Scientist: The target is ribosome maturation factor RimP from Mycobacterium bovis: MTTGLPSQRQVIELLGADFACAGYEIEDVVIDARARPPRIAVIADGDAPLDLDTIAALSRRASALLDGLDGANKIRGRYLLEVSSPGVERPLTSEKHFRRARGRKVELVLSDGSRLTGRVGEMRAGTVALVIREDRGWAVREIPLAEIVKAVVQVEFSPPAPAELELAQSSEMGLARGTEAGA

The starting minibinder is: GYYYEFDGYSLEQYYDEDGNPYYIEADRFRLLDEDDNLLARIADKELYDEDGNLLRPIFVRAFVYQ

Predicted structure:
Amino acid sequence: MTTGLPSQRQVIELLGADFACAGYEIEDVVIDARARPPRIAVIADGDAPLDLDTIAALSRRASALLDGLDGANKIRGRYLLEVSSPGVERPLTSEKHFRRARGRKVELVLSDGSRLTGRVGEMRAGTVALVIREDRGWAVREIPLAEIVKAVVQVEFSPPAPAELELAQSSEMGLARGTEAGA
Amino acid sequence: GYYYEFDGYSLEQYYDEDGNPYYIEADRFRLLDEDDNLLARIADKELYDEDGNLLRPIFVRAFVYQ
């Protein structure tokens, strides 16, 4: 049905290897043929924050690859290419999302309908460690991803407590040691 | 090669649900080649607390008109 613009799948296939070599995965592609000019938006995410130099390099490479399309895939006319990091309000839905959100404060809605807020720790084999506030410190709770209905990063207005962040960055899973260390 | 040229900024104050202020700053850049042709415009958007401390990046986004 589309004319003049590649499909979402075609863009992912075209750009994927070069983005991956730079350390980034394409999370989403939006093709908006009705925008003026028509718009291709590429959302990229990785383990390191996207900075100015990296986004510039990725956008130049993406532009060159898109302009290199030929034949039936050639883009005709002017278009806007956007390359962007994800926004802060993207829901976390996969192990990859939780791994990359390590150290971030999130609110979870669990399968029993309860809500739980904490800081994302280590992601292992379908289970994420969550650092939660307790009366005299911090505790780590392991939560199976299968029990998470919704997960959203929360805006923080203060730096995390050092003890909380240390637990979130720890490689030790399943330990309730934060009460003892979290003063 | 290429280089950046600062293209301005905006700073907007908002309030959370509890009435605490926070700020969103957007810095804009032009990316230029050695002949001064515009290659891209880039927006770098960040969230700040009321004391001016960076809380977190929001996004970085490049716009290329073809």

Colleague: All structures and outcomes here are computed, without experimental confirmation.

Scientist: Binder Arg61 hydrogen-bonds to target Ser84, and binder Gln66 to target Ser63, Asp67 and Tyr79. Is p.Arg61Leu + p.Gln66Glu worth making?

Colleague: Probably not; binding is predicted to fall, so the start remains the reference. No reliable pose emerges. Leucine cannot make the side-chain hydrogen bond, and glutamate may repel target Asp67.

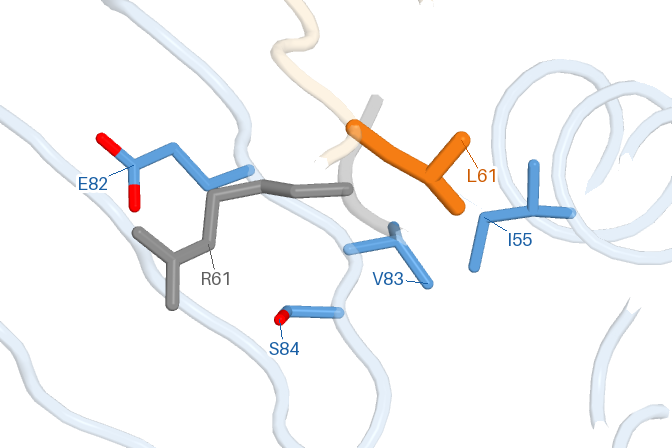
Binder p.Arg61Leu overlaid on the reference pose near target Glu82 and Ser84, with the old side chain gray, the new orange and target residues blue. In every panel, a dashed line is a polar contact in that particular model; the text counts only contacts that most of the models share.

Scientist: Binder Leu55 rests against target Phe157, and binder Ala62 pairs backbones with target Val83. How does p.Leu55Trp + p.Ala62Val compare with the reference?

Colleague: It is predicted to bind more weakly, and its placement is uncertain. Either larger side chain might crowd the interface.

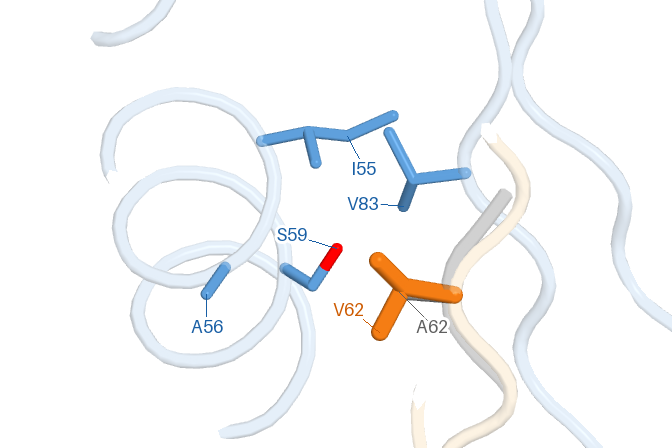
Binder p.Ala62Val near target Ile55, Ser59 and Val83.

Scientist: Binder Ile42 contacts target Leu52, Ile55 and Ala56; binder Val60 contacts target Leu50 and Ile55 and pairs backbones with Ser85. Should p.Ile42Val + p.Val60Pro leave binding intact or alter it?

Colleague: Alter it for the worse, the prediction says, with no dependable pose. Proline lacks an amide hydrogen and probably disrupts strand pairing, while the shorter valine may loosen packing.

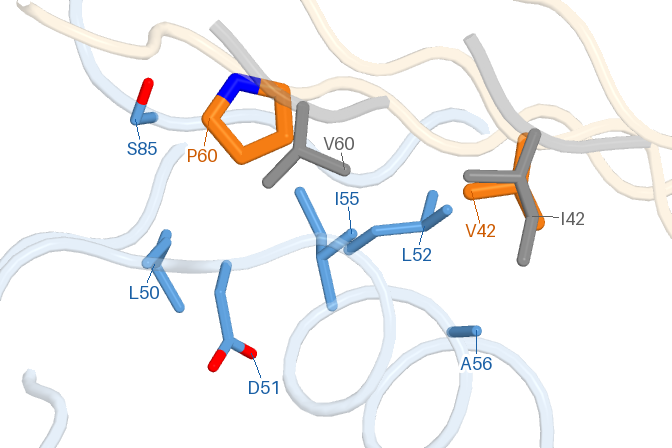
Binder p.Ile42Val + p.Val60Pro near target Leu52, Ile55 and Ser85.

Scientist: Binder Arg56 sits near target Arg104, another positive charge, and binder Gln66 bonds to the target helix at Ser63 and Asp67. Is p.Arg56Phe + p.Gln66Trp a stronger binder?

Colleague: No, it is predicted to be weaker, and its contacts are unresolved. Tryptophan may fit that polar site poorly, outweighing any relief of repulsion.

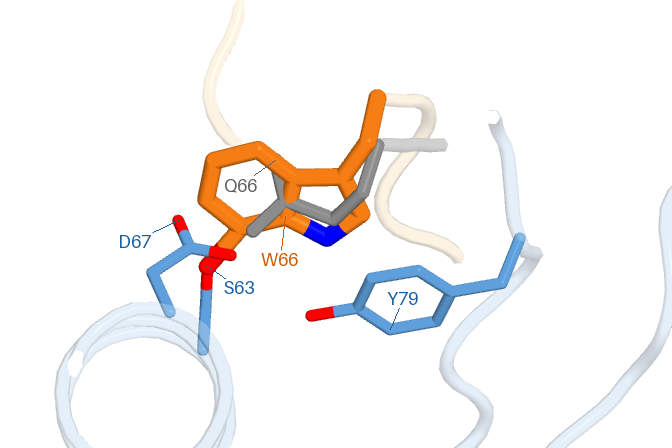
Binder p.Gln66Trp near target Ser63, Asp67 and Tyr79.

Scientist: From those same contacts, does p.Arg56Gln + p.Gln66Asn improve recognition of the target?

Colleague: Yes, predicted recognition improves, and this becomes the reference. Binder Gln56 only grazes target Arg104 and its surroundings. Binder Asn66 loses target Asp67 but keeps Ser63 and adds a hydrogen bond to Tyr79. Reduced repulsion or the new bond could be responsible.

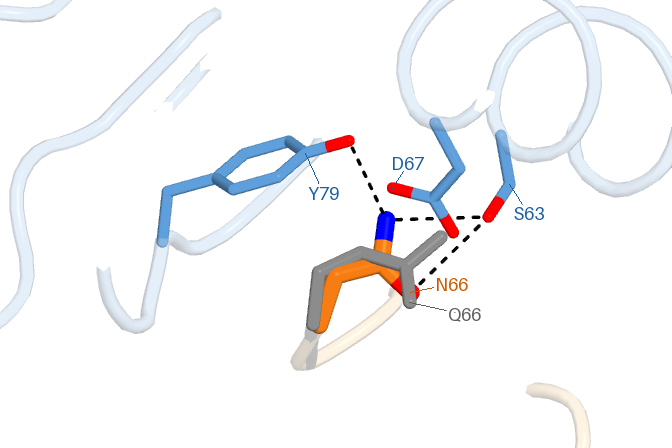
Binder p.Gln66Asn near target Ser63, Asp67 and Tyr79.

Scientist: Binder Val64 pairs with and touches target Leu81, while binder Asn66 bonds to target Ser63 and Tyr79. Is p.Val64Leu + p.Asn66Tyr worse than the reference?

Colleague: Yes, predicted binding is worse. Binder Leu64 adds contact with target Ser59, but binder Tyr66 loses the extra bond to target Tyr79. Backbone pairing survives, so that loss or the added bulk may be the cost.

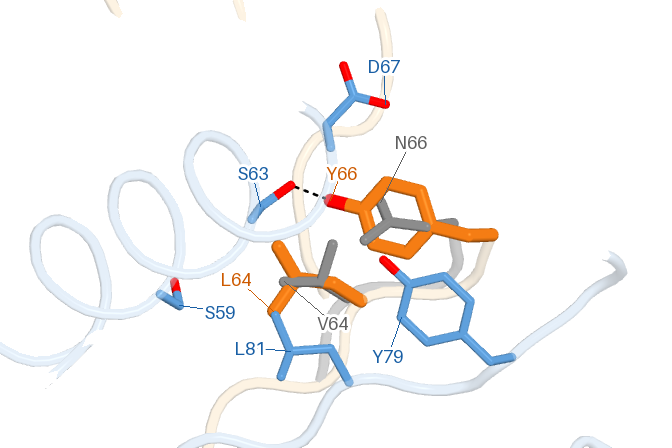
Binder p.Val64Leu + p.Asn66Tyr near target Ser59, Ser63, Tyr79 and Leu81.

Scientist: Binder Tyr4 touches target Leu52 and Ala56 and hydrogen-bonds to Asp53; binder Val60 lies against target Leu50 and Ile55. Is p.Tyr4Phe + p.Val60Ile worth it?

Colleague: Probably, yes. A gain in binding is predicted, and both changes carry forward. Binder Phe4 trades the hydrogen bond for packing against target Asp53, and binder Ile60 also reaches target Asp51 and Leu52. Fuller coverage of this largely hydrophobic patch plausibly helps, though neither change is isolated.

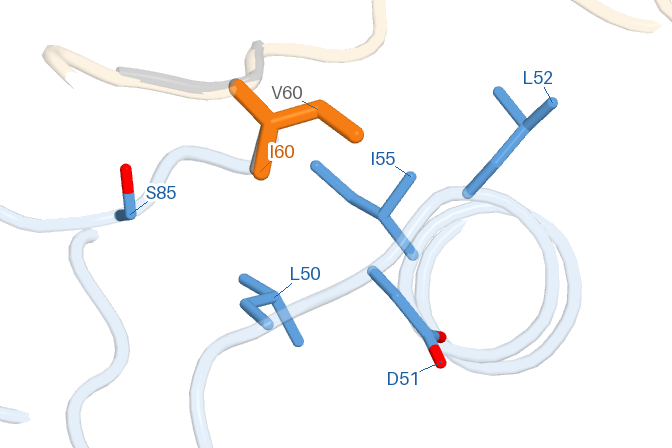
Binder p.Val60Ile near target Leu50, Asp51, Leu52 and Ile55.

Scientist: Binder Arg61 bonds to target Ser84, and binder Ala62 now touches target Ile55 while pairing with Val83. How does p.Arg61Val + p.Ala62Glu compare?

Colleague: It is predicted to bind far more weakly than the reference, with no trustworthy pose. Valine gives up the side-chain bond, and glutamate probably pushes a charge against a nonpolar surface.

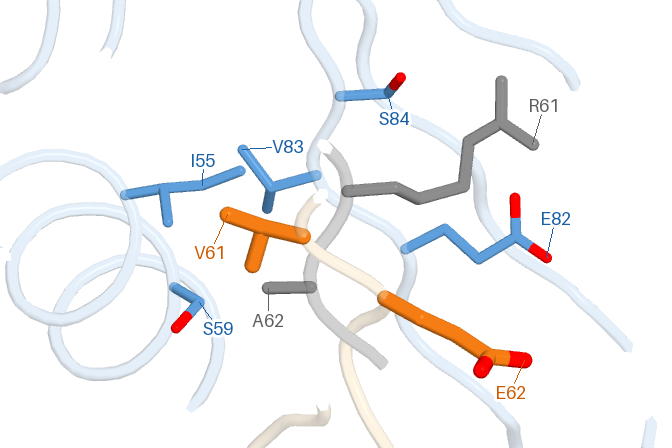
Binder p.Arg61Val + p.Ala62Glu overlaid on the reference pose near target Ile55, Val83 and Ser84.

Scientist: Binder Tyr2 leans on target Ala56 and Arg60, and binder Ile60 covers the patch around target Leu50. Should I expect p.Tyr2Gln + p.Ile60Asn to preserve binding or alter it?

Colleague: Expect it to become much worse. The binder cannot be placed reliably, perhaps because both polar replacements sacrifice hydrophobic packing.

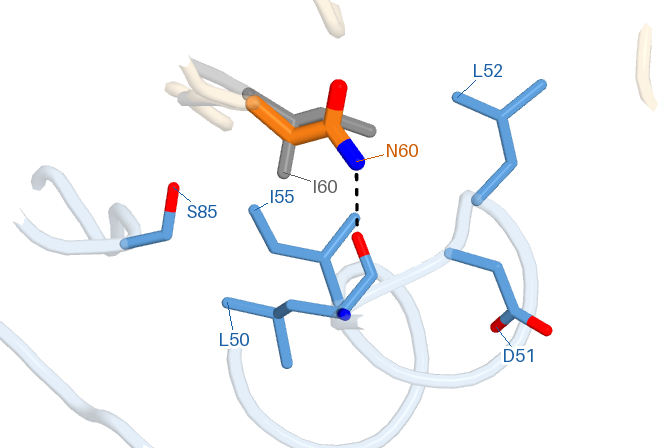
Binder p.Ile60Asn near target Leu50, Leu52 and Ile55.

Scientist: Binder Tyr22 packs against target Phe157, and binder Arg61 against target Ser84. Is p.Tyr22Asp + p.Arg61Leu stronger?

Colleague: No, it is predicted to be far weaker, without a settled pose. Aspartate is likely a poor partner for an aromatic ring, and leucine again removes a hydrogen-bonding side chain.

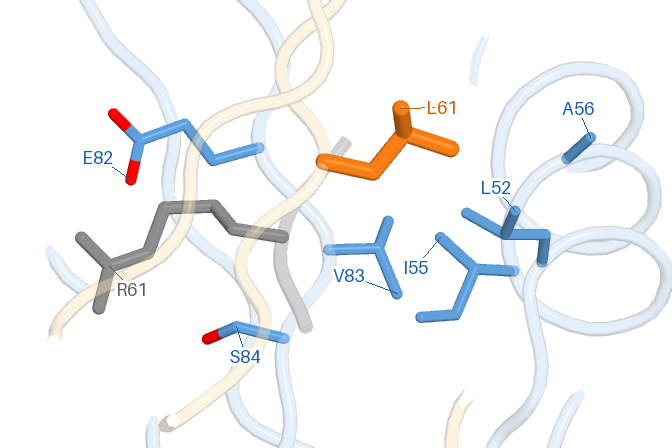
Binder p.Arg61Leu near target Glu82, Val83 and Ser84.

Scientist: Binder Asp16 also touches target Phe157, while binder Ile60 meets target Leu50, Leu52 and Ile55. Does p.Asp16Tyr + p.Ile60Trp improve recognition?

Colleague: No, predicted recognition worsens sharply. There are no dependable contacts to inspect, but tryptophan may be too large for the space isoleucine fills.

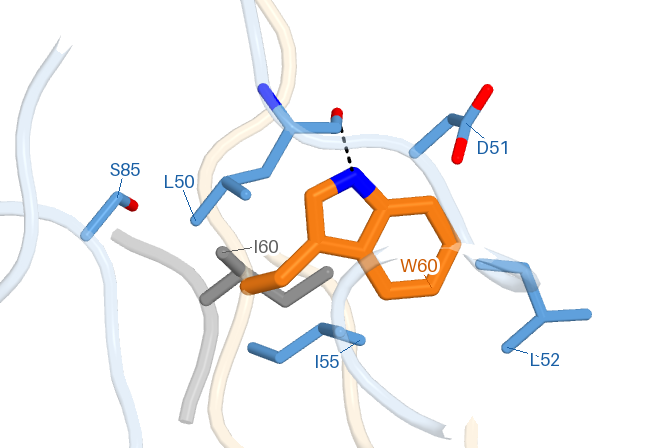
Binder p.Ile60Trp near target Leu50, Leu52 and Ile55.

Scientist: Starting from those same contacts, is p.Asp16Ile + p.Ile60Asn worse than the reference?

Colleague: Yes, predicted binding is far worse, and the pose is uncertain. Both designs with binder Asn60 fare badly, suggesting a nonpolar preference there, although each carries another change.

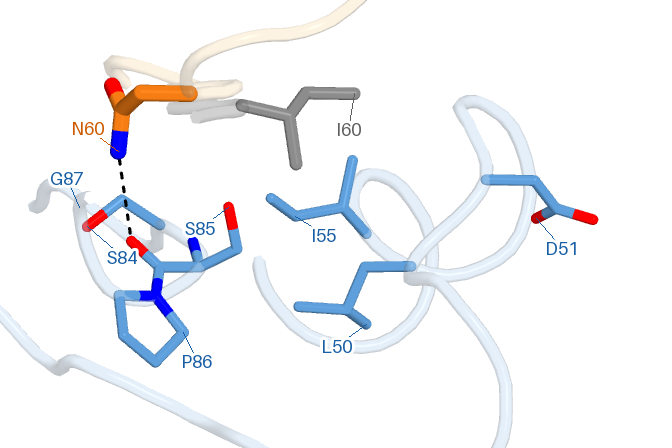
Binder p.Ile60Asn near target Leu50, Ile55, Ser85 and Pro86.

Scientist: Binder Ile58 pairs backbones with target Val88, and binder Asn66 bonds to target Ser63 and Tyr79. Is p.Ile58Gln + p.Asn66Val worthwhile?

Colleague: Probably not; binding is predicted to fall steeply, leaving no credible pose. Valine's side chain cannot hydrogen-bond, and glutamine may support the strand less well than isoleucine.

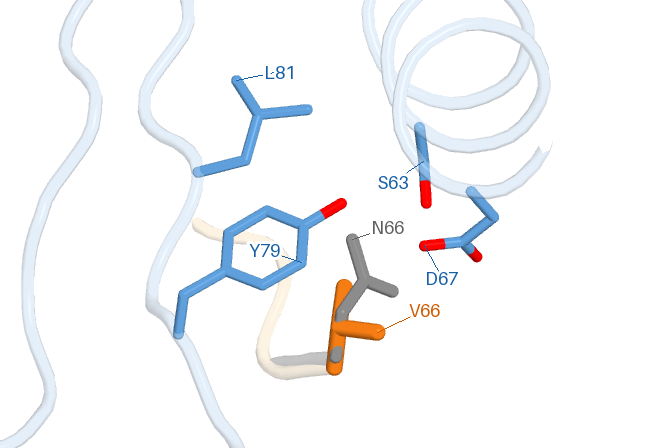
Binder p.Asn66Val near target Ser63, Asp67 and Tyr79.

Scientist: Binder Phe29 touches target Leu52, and binder Leu31 touches target Ala56 and Arg60. Describe how p.Phe29Tyr + p.Leu31Tyr binds.

Colleague: It is predicted to bind more tightly than the reference and replaces it. Both tyrosines keep those contacts, and binder Tyr31 adds a hydrogen bond to target Arg60. Elsewhere, binder Leu55 gains contact with target Pro159. Adding a polar bond while preserving packing may explain the pair's benefit.

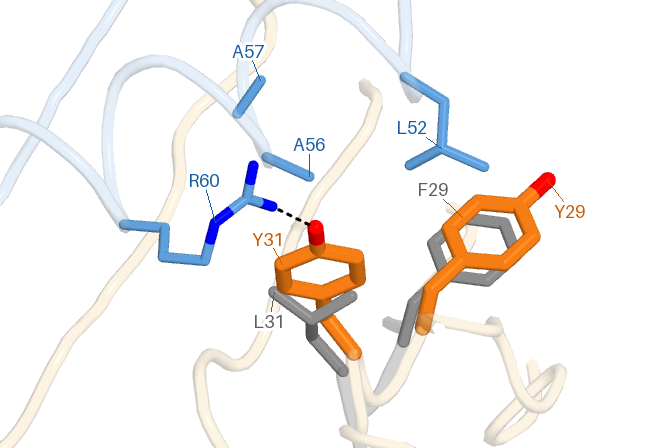
Binder p.Phe29Tyr + p.Leu31Tyr near target Leu52, Ala56 and Arg60.

Scientist: Binder Gln56 now bonds to the backbone of target Glu156, and binder Tyr65 rests on target Pro37 and Leu80. Would p.Gln56Tyr + p.Tyr65Arg leave binding intact or alter it?

Colleague: A large shift for the worse is predicted. Binder Tyr56 exchanges that bond for packing against target Val88, Arg104 and Val155, while binder Arg65 hardly reaches target Tyr79 and Leu80. Binder Arg61 gains a salt bridge to target Glu82 but loses its Ser84 bond, and binder Tyr31 loses its bond to target Arg60. The losses apparently outweigh the gains.

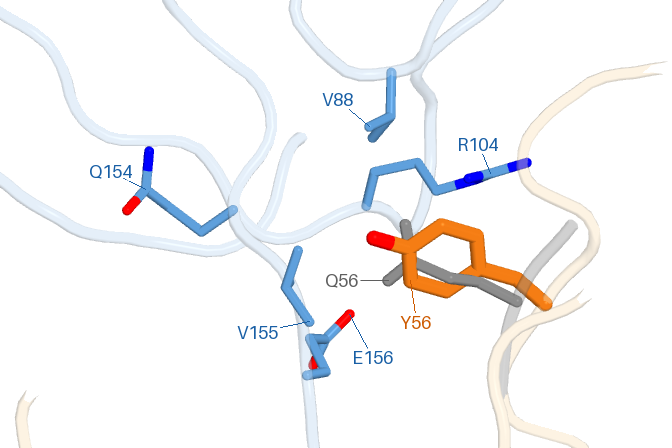
Binder p.Gln56Tyr near target Val88, Arg104, Val155 and Glu156.

Scientist: Binder Pro57 just brushes target Val88, and binder Tyr65 contacts target Pro37 and Leu80. Is p.Pro57Trp + p.Tyr65Trp worse than the reference?

Colleague: Yes, predicted binding is worse. Binder Trp57 reaches target Pro49, but binder Trp65 keeps only target Leu80, and binder Leu55 loses target Ser158 and Pro159. The larger rings may shift the strand.

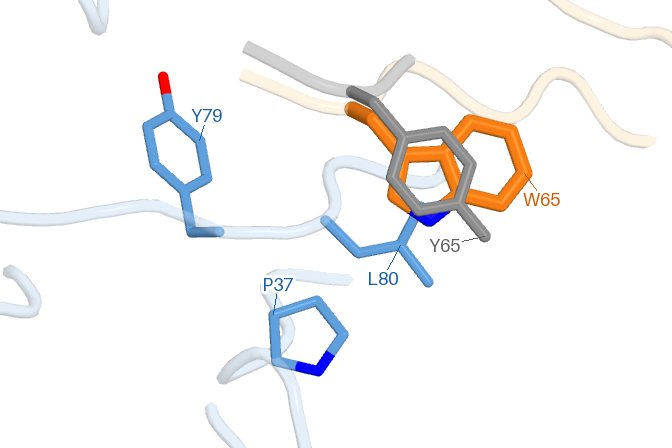
Binder p.Tyr65Trp near target Pro37, Tyr79 and Leu80.

Scientist: Which design is best overall?

Colleague: The one carrying p.Tyr4Phe + p.Phe29Tyr + p.Leu31Tyr + p.Arg56Gln + p.Val60Ile + p.Gln66Asn. It is predicted to bind far better than the start, with a confidently modelled interface: GYYFEFDGYSLEQYYDEDGNPYYIEADRYRYLDEDDNLLARIADKELYDEDGNLLQPIFIRAFVYN

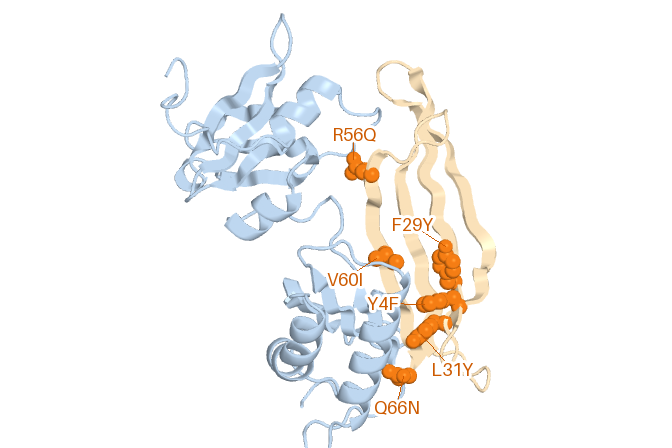
The final complex, with the target pale blue, the binder pale orange and side chains differing from the start as orange spheres.

Scientist: What does this target want from a binder?

Colleague: The predictions favor a binder strand, positions 60 to 66, paired with the backbone of target Ser85, Val83, Leu81 and Tyr79. Along that binder strand they prefer a medium hydrophobic isoleucine at 60, hydrogen-bonding arginine at 61, small alanine at 62, tyrosine at 65 and compact, polar asparagine at 66.

They also favor aromatics at binder positions 4, 29 and 31 over the target helix, neutral glutamine at binder 56 near target Arg104, and retaining binder Asp16, Tyr22 and Leu55 around target Phe157.

On the binder, they discourage proline, asparagine or tryptophan at 60, larger residues at 62, and acidic, aromatic or nonpolar residues at 66. Because the changes come in pairs, each single-position preference remains an inference.